# Substitutions in a nanobody directed at a PHP domain protein

A lysine on a strand of the target, a PHP domain protein from Eubacteriales, offers both a positive charge and a long aliphatic stem to an approaching binder. The binder here is a 126-residue nanobody. All structures and binding outcomes below come from computation rather than experiment.

Target sequence: MEFFADYHTHTVYSDGGGTIEENARAAKEKGLEVLGITDHGPANIGVGVKNADTYLEIKEEIEAVRLKIPELKILCGAEANITGLDGAIDIPDNIVRKLDFLIVGLHPFVWGKSPADFLSIVAGNQLAPVSQSIREKVKVNNTKALIECIYKHKVFCISHPGLKMPVDIEELSRHCAARDTALEINTGHKYNKHELVVKALPAGVNFVVNSDAHFPDTVGRLLDGRLVLDRFNVPVDRVTNAR

Starting nanobody: DVQLVESGGGLVQAGGSLRLSCAASGFTISDYPMYWGRQAPGKGREWVSGISKSGSNTAYASSVKGRFTISRDNAKNTLYLQMNNLKPEDTALYYCVKAQGSTLTLRDKGSPDFYWGQGTQVTVSS

In silico complex, binder last:
């Protein structure tokens, strides 16, 4: 299979080392047809965008870059953070409506919407390796938060599900399939992508392969996702950005 | 139906000027970024200039920057290209171009489509 898009990239607006134009030129050089700009939401501690209005600045800069590279479809998105067990995210609805698409993920260092949510997300996930009992509770909470989120918002994909944040992939996949939300196969991190694919396949959910690029030279670096999908004979029509 | 009608082409001596116009119908030009493209004899199509929906952002090919100016009049549903200091290598069929963006979906596999007008001939003599 061949990938025509990379929907998950970062820029200097959050923790990436390149500009929107540099990412766009790298995507064009790699032969991509579609690029997503998805900087971290503001609740991501130390690395998120300055505030939610930053996405309006990003949107304007994308418009300027589109004029320079008309053949590349450049989409304005966000990698939003789960901030509460009720599925709350760190991007207000009025900004979400102005985005082209939304990626949502669980990240280990995020300001929760309340002290209780902060403790459940940050402390719970930091203690999961210590105890099987804690890991199971965290897995239930993480899974619930993601499911609540995809029923509240139109979510394009869940970013790197299972990376350091335990999640019930089988349960998540059933709800993602029902909501037409893809599961990301992320090539920018090492984690158990094989388990993700094996557990998600039976639910009929779609996959999307993204780089999570933080530098222009890693934009469109999708080979490791292809290798995983080929190993398990995943049909092309189950992969959002493949043909 | 979408229609783009270019005008203002012709024969001009090197160093001369022309103003191209594009009358748009079947859609509201203010909702889209707009472009000028061209095709020289025996060559492929190339981008010349682009302008944002509001007109606040413009882009130019390096070969025309400083000589060509794109503008739009949203009230008249019209796109313009002012071409100054024309050179023989600017000889081409010039097209008005509308971006036809695809809505992002889980099944969207394409780059953006473009609608190209019929073109207006510009010939620059030495």

Numbering runs sequentially along each chain, without an antibody scheme. The lysine is target Lys73, initially met by the binder's CDR3. CDR2 lies against a target helix bearing Glu63, Ala64 and Leu67, while binder Tyr35, Trp47 and Phe114 surround target Pro70. Each trial modifies the best design so far, termed the reference, and is compared with it.

## Trial 1: p.Ser52Ala + p.Lys53Ile + p.Ala59Gly

These CDR2 substitutions likely give a poorer binder than the reference, which is retained. In the reference, binder Ser52 rests against target Glu63, Lys53 grazes it, and Ala59 lies on target Leu67 and Lys68. The variant cannot be placed reliably, and no single substitution can be blamed.

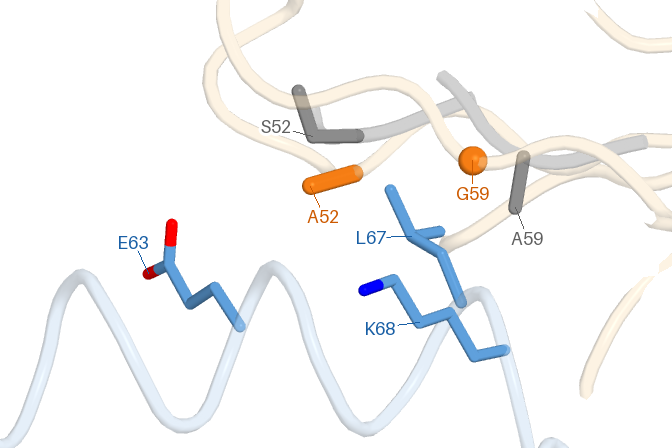
p.Ser52Ala and p.Ala59Gly beside target Glu63, Leu67 and Lys68, with old side chains gray, new ones orange and target residues blue. In every panel, a dashed line is a polar contact in that particular model; the text counts only contacts that most of the models share.

## Trial 2: p.Ser56Arg

With p.Ser56Arg in CDR2, predicted binding improves, and the variant becomes the reference. Binder Ser56 has no stable contact, whereas arginine forms a salt bridge with target Glu60. Binder Ser54 also gains a hydrogen bond to target Glu63. A long, cationic side chain appears to suit this acidic stretch of helix.

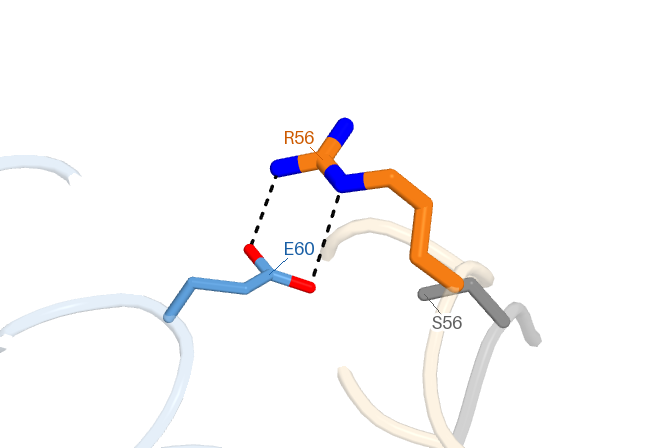
p.Ser56Arg with target Glu60.

## Trial 3: p.Gly50Phe + p.Arg56Tyr + p.Leu106Met + p.Arg107His

Expected binding drops sharply with this set, which is discarded. In the reference, binder Arg56 and Arg107 form salt bridges with target Glu60 and Asp180, respectively; Leu106 touches target Phe156, and Gly50 skims target Leu67. No dependable pose emerges. Losing the arginines and adding a ring at position 50 are plausible but inseparable causes.

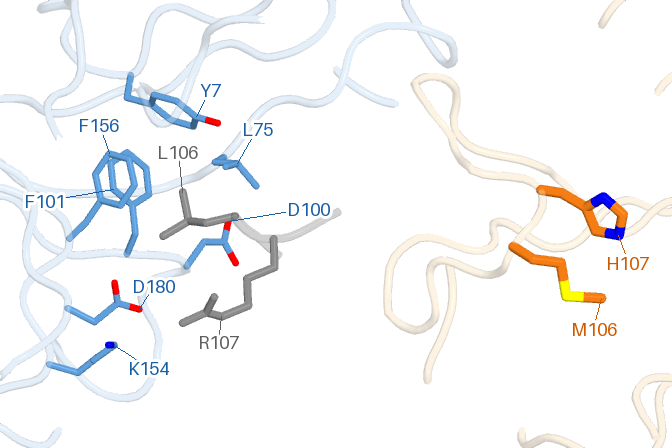
p.Arg107His and p.Leu106Met, overlaid on the earlier pose, near target Leu75, Phe156 and Asp180.

## Trial 4: p.Tyr35Val + p.Leu104Arg + p.Asp108Lys

Modelled binding is worse than that of the reference, which stands. Binder Tyr35 in CDR1 covers target Leu67 and Pro70, while in CDR3 Leu104 meets target Leu75 and Asp108 now only brushes Lys73. The variant's position is uncertain. Valine may leave a gap, and the added positive charges may be repelled by target Arg66 and Lys73.

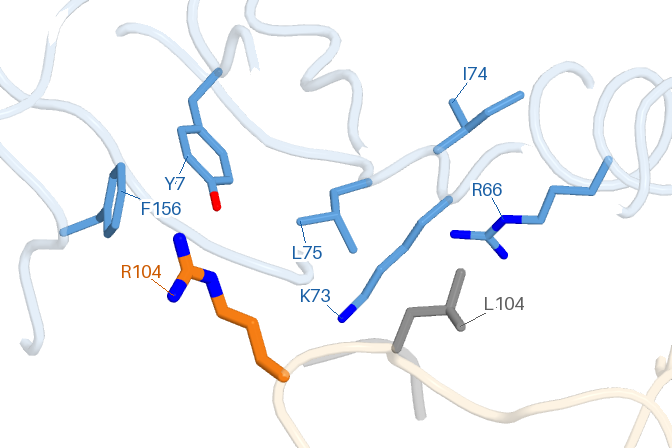
p.Leu104Arg, overlaid on the earlier pose, near target Arg66, Lys73 and Leu75.

## Trial 5: p.Gly50Leu + p.Ser52Asn + p.Arg107Asn + p.Gly110Glu

This combination likely makes a far poorer binder and is dropped. Binder Gly50 lies just within reach of target Leu67, and Gly110 of target Glu33 and Val34; Ser52 contacts Glu63, and Arg107 pairs with Asp180. No new contacts can be assigned with confidence. As in trial 3, position 50 grows and Arg107 is lost, so their effects remain confounded.

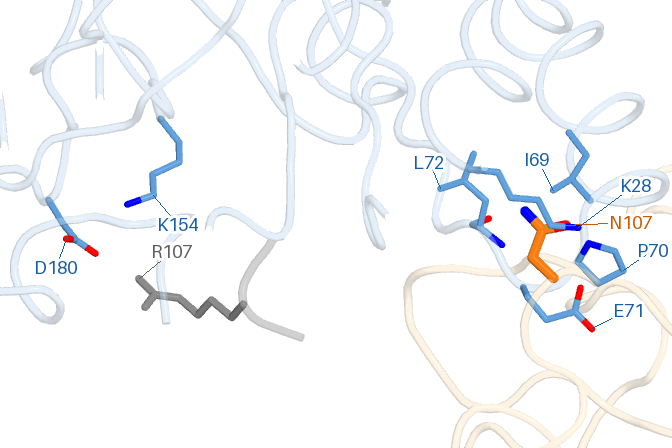
p.Arg107Asn, overlaid on the earlier pose, with target Lys154 and Asp180 among the residues drawn.

## Trial 6: p.Ser52Asp

Predicted binding deteriorates greatly with p.Ser52Asp alone, and serine is kept. The binder's serine sits against target Glu63, and the aspartate variant finds no trustworthy pose. Repulsion between closely apposed carboxylates is the natural inference.

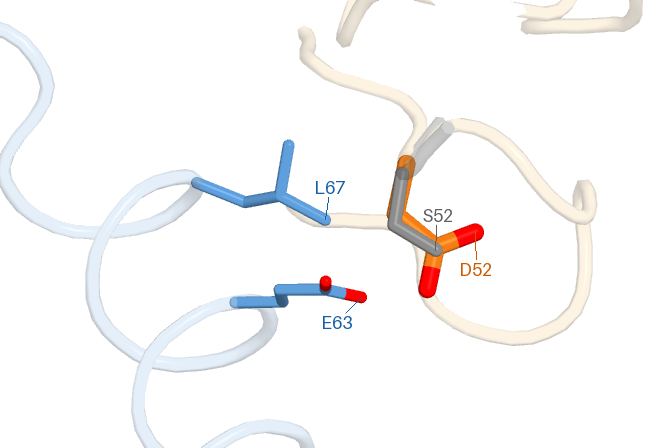
p.Ser52Asp beside target Glu63 and Leu67.

## Trial 7: p.Leu104Asp + p.Thr105Tyr + p.Ser111Lys

Computed binding stays about where it is with these CDR3 substitutions, so the reference is unchanged. Binder Asp104 gives up leucine's contact with target Leu75. Tyr105, however, spreads over target Lys73, Leu75 and Asp100, where threonine only grazes Lys73. Previously unengaged, position 111 now touches target Glu33 and hydrogen-bonds to it through the binder backbone.

The backbone of binder Gly110 also bonds to Lys73, but Ser52 and Ser54 lose their contacts with target Glu63. Gains and losses seem to cancel.

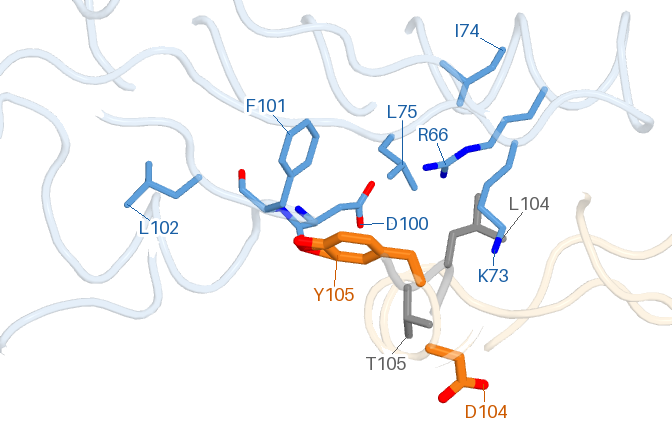
p.Thr105Tyr and p.Leu104Asp near target Lys73, Leu75 and Asp100.

## Trial 8: p.Leu106Asp

Binding after p.Leu106Asp is predicted to be worse than that of the reference, and leucine stays. This CDR3 residue contacts target Phe156, in a largely nonpolar patch that includes Tyr7, Leu75 and Phe101. The variant has no reliable placement, probably because a carboxylate would shed water there with little compensation.

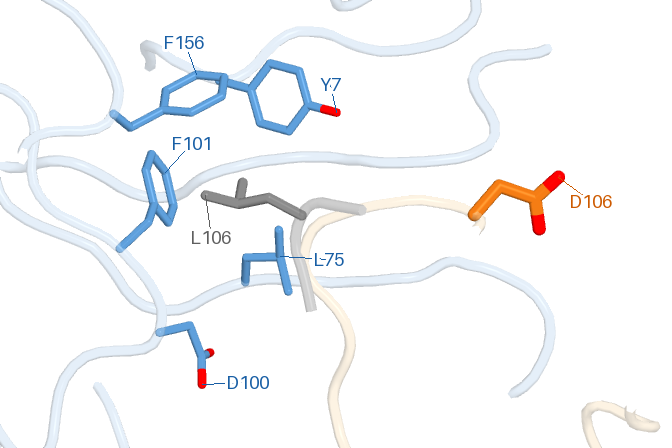
p.Leu106Asp, overlaid on the earlier pose, among target Tyr7, Leu75, Phe101 and Phe156.

## Trial 9: p.Asp108Ala

The p.Asp108Ala variant is likely on par with the reference and is not adopted. The binder's aspartate makes only marginal contact with target Lys73, as alanine does with Lys73 and Phe4. The backbone of binder Leu106 gains a hydrogen bond to target Tyr7. The carboxylate seems dispensable here, despite its salt bridge with Lys73 in the starting model.

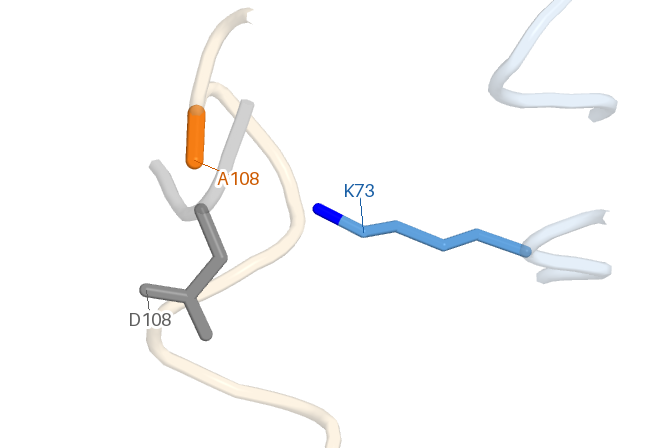
p.Asp108Ala beside target Lys73.

## Trial 10: p.Leu104Ile

With p.Leu104Ile, modelled binding improves, giving a new reference. The binder side chain exchanges its contact with target Leu75 for contacts with Arg66 and Lys73, and binder Ala59 gains contact with target Lys68. Since the two residues are isomers, the benefit presumably reflects fit in this particular loop, perhaps against the aliphatic stems of the basic residues.

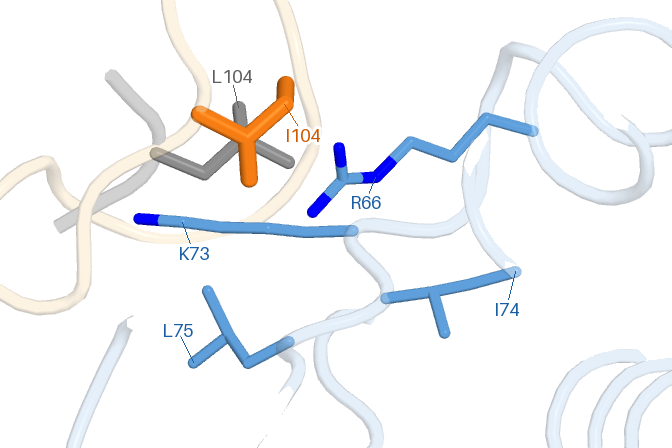
p.Leu104Ile among target Arg66, Lys73 and Leu75.

## Trial 11: p.Ser54Lys

Expected binding goes down with p.Ser54Lys, which is rejected. In the current reference, binder Ser54 lightly touches target Glu63. Lysine finds no lasting partner, and binder Asn57 loses its hydrogen bond to target Glu60. Positive charge near this acidic helix thus seems insufficient without suitable geometry.

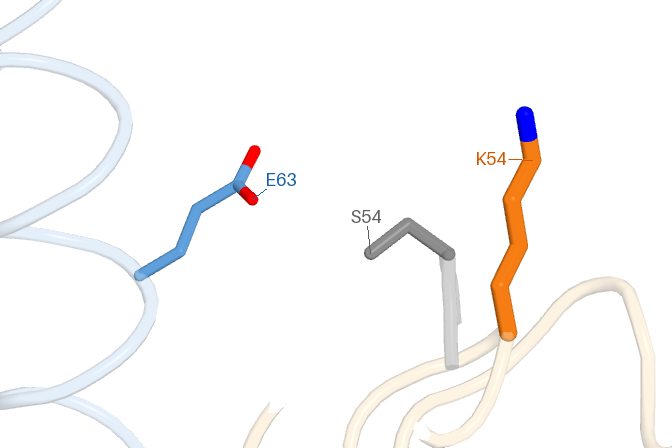
p.Ser54Lys near target Glu63.

## Trial 12: p.Ser52Ala + p.Asn57Gly + p.Leu106Tyr + p.Phe114Arg

Predicted binding is far worse than that of the reference, which remains in place. There, binder Ser52 skims target Glu63 and Leu67, and Asn57 hydrogen-bonds to Glu60 and Glu63 while touching Ala64. Binder Leu106 nestles against target Tyr7, Leu75 and Phe156, and Phe114 against Pro70. The variant cannot be positioned dependably, and with polar and nonpolar contacts altered together, the cause is unresolved.

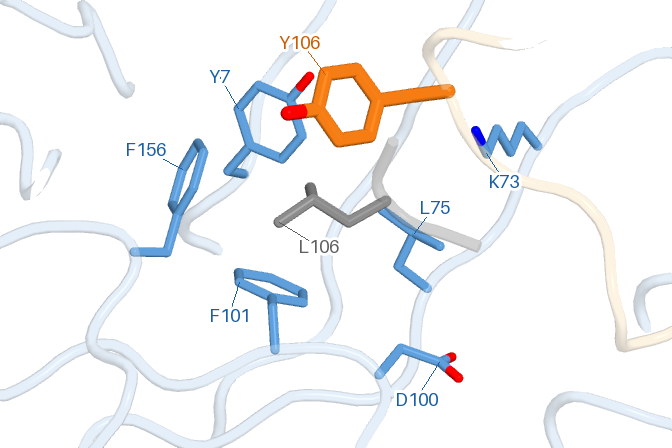
p.Leu106Tyr, overlaid on the earlier pose, among target Tyr7, Leu75, Phe101 and Phe156.

## Trial 13: p.Asn57His + p.Ile104Leu + p.Asp113Glu

This set likely yields a better binder and becomes the reference. Binder His57 keeps asparagine's contact with target Ala64 and hydrogen-bonds to both the side chain and backbone of Glu60, though no longer to Glu63. Restored Leu104 touches target Arg66 but not Lys73, and position 113 remains unengaged.

The backbone of binder Ser102 gains a bond to target Lys73, while Ala59 loses contact with Lys68 and Ser111 loses a bond to the Glu71 backbone. Histidine may contribute, but its effect is not isolated.

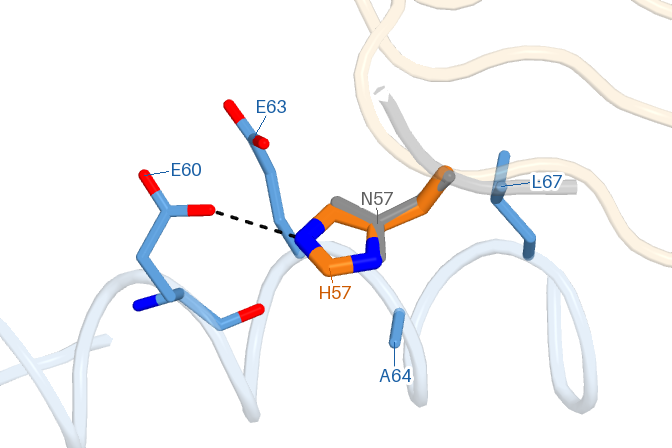
p.Asn57His beside target Glu60, Glu63 and Ala64.

## Trial 14: p.Ala99Pro + p.Thr105Ser + p.Leu106Ile + p.Ser111Ala

Computed binding improves with these CDR3 substitutions, and all are carried forward. Their own contacts hardly change. Binder position 99 stays off the target, 105 keeps its backbone bond to target Lys73, 106 still meets Tyr7, Leu75, Phe101 and Phe156, and 111 still touches and bonds to Glu33.

Elsewhere, binder Ala59 regains target Lys68 and the Gly110 backbone bonds to Lys73, although Arg107 approaches the like-charged target Lys154. Hydrogen bonds disappear between binder Ser54 and Glu63, His57 and the Glu60 backbone, and Ser102 and Lys73. These mixed changes do not clearly explain the gain; proline may stiffen the loop.

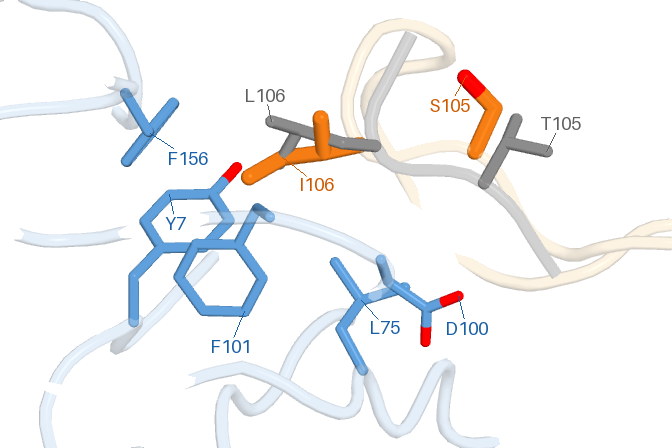
p.Leu106Ile and p.Thr105Ser near target Tyr7, Leu75, Phe101 and Phe156.

## Trial 15: p.Gln100Lys + p.Gly101Glu

Predicted binding goes up with this CDR3 pair, which enters the reference. Neither position contacts the target consistently, before or after. Binder Ser54, over in CDR2, gains side-chain and backbone hydrogen bonds to target Glu63. Any effect is presumably indirect, perhaps through loop conformation.

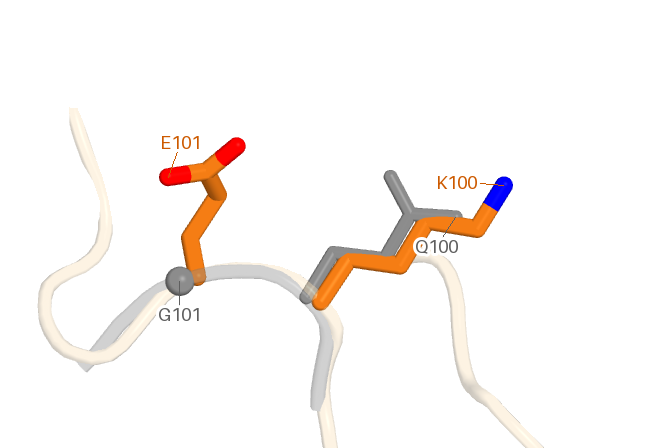
p.Gln100Lys and p.Gly101Glu, with no target residue close enough to be drawn.

## Trial 16: p.Ser52Ala + p.Leu104Tyr + p.Ile106Val + p.Lys109Arg

Modelled binding after these substitutions is on par with that of the reference, which is kept. Binder Ala52 still touches target Glu63 but cannot make serine's hydrogen bond. Tyr104 adds target Leu75 to leucine's current contacts with Arg66 and Lys73, and Val106 retains isoleucine's partners. Arg109, like lysine, lies on target Phe4 and bonds to the Thr240 backbone, and it also reaches the Ala242 backbone.

Binder Arg107 gains a salt bridge and a hydrogen bond with target Asp180, while Ser105 loses its bond to Lys73. The exchanges appear to balance.

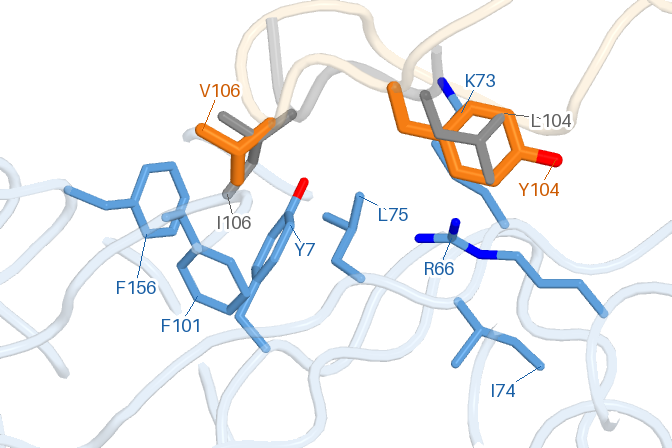
p.Ile106Val and p.Leu104Tyr near target Arg66, Lys73, Leu75 and Phe156.

## The resulting design

The best design overall is that of trial 15, predicted to bind far better than the starting nanobody, with a confidently modelled interface. It carries p.Ser56Arg + p.Asn57His + p.Ala99Pro + p.Gln100Lys + p.Gly101Glu + p.Thr105Ser + p.Leu106Ile + p.Ser111Ala + p.Asp113Glu.

Final nanobody: DVQLVESGGGLVQAGGSLRLSCAASGFTISDYPMYWGRQAPGKGREWVSGISKSGRHTAYASSVKGRFTISRDNAKNTLYLQMNNLKPEDTALYYCVKPKESTLSIRDKGAPEFYWGQGTQVTVSS

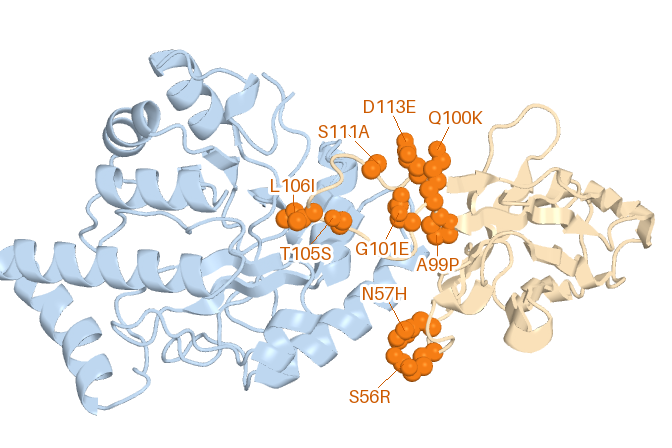
The final complex, with the target pale blue, the binder pale orange and side chains that differ from the start as orange spheres.

## What the target asks of a binder

Facing target Glu60 and Glu63, the predictions favor arginine at binder position 56, a hydrogen-bonding residue such as histidine at 57, and small neutral residues at 52 and 54, where serine serves. They disfavor aspartate at 52 and lysine at 54.

On the patch formed by target Tyr7, Leu75, Phe101 and Phe156, they favor an aliphatic residue at binder position 106, such as leucine, isoleucine or valine, and disfavor aspartate. Position 104 appears more permissive, with leucine or isoleucine in the best designs. Target Lys73 is held largely by the CDR3 backbone at 105, 108 and 110 and by Pro112, apparently without needing an acidic partner. A long basic residue at binder 109 suits target Phe4 and the Thr240 backbone.

Around target Leu67 and Pro70, the favored designs all retain binder Tyr35, Trp47, Gly50, Ala59 and Phe114. Replacing these warrants caution, although Trp47 is untested and the others are altered only in combinations.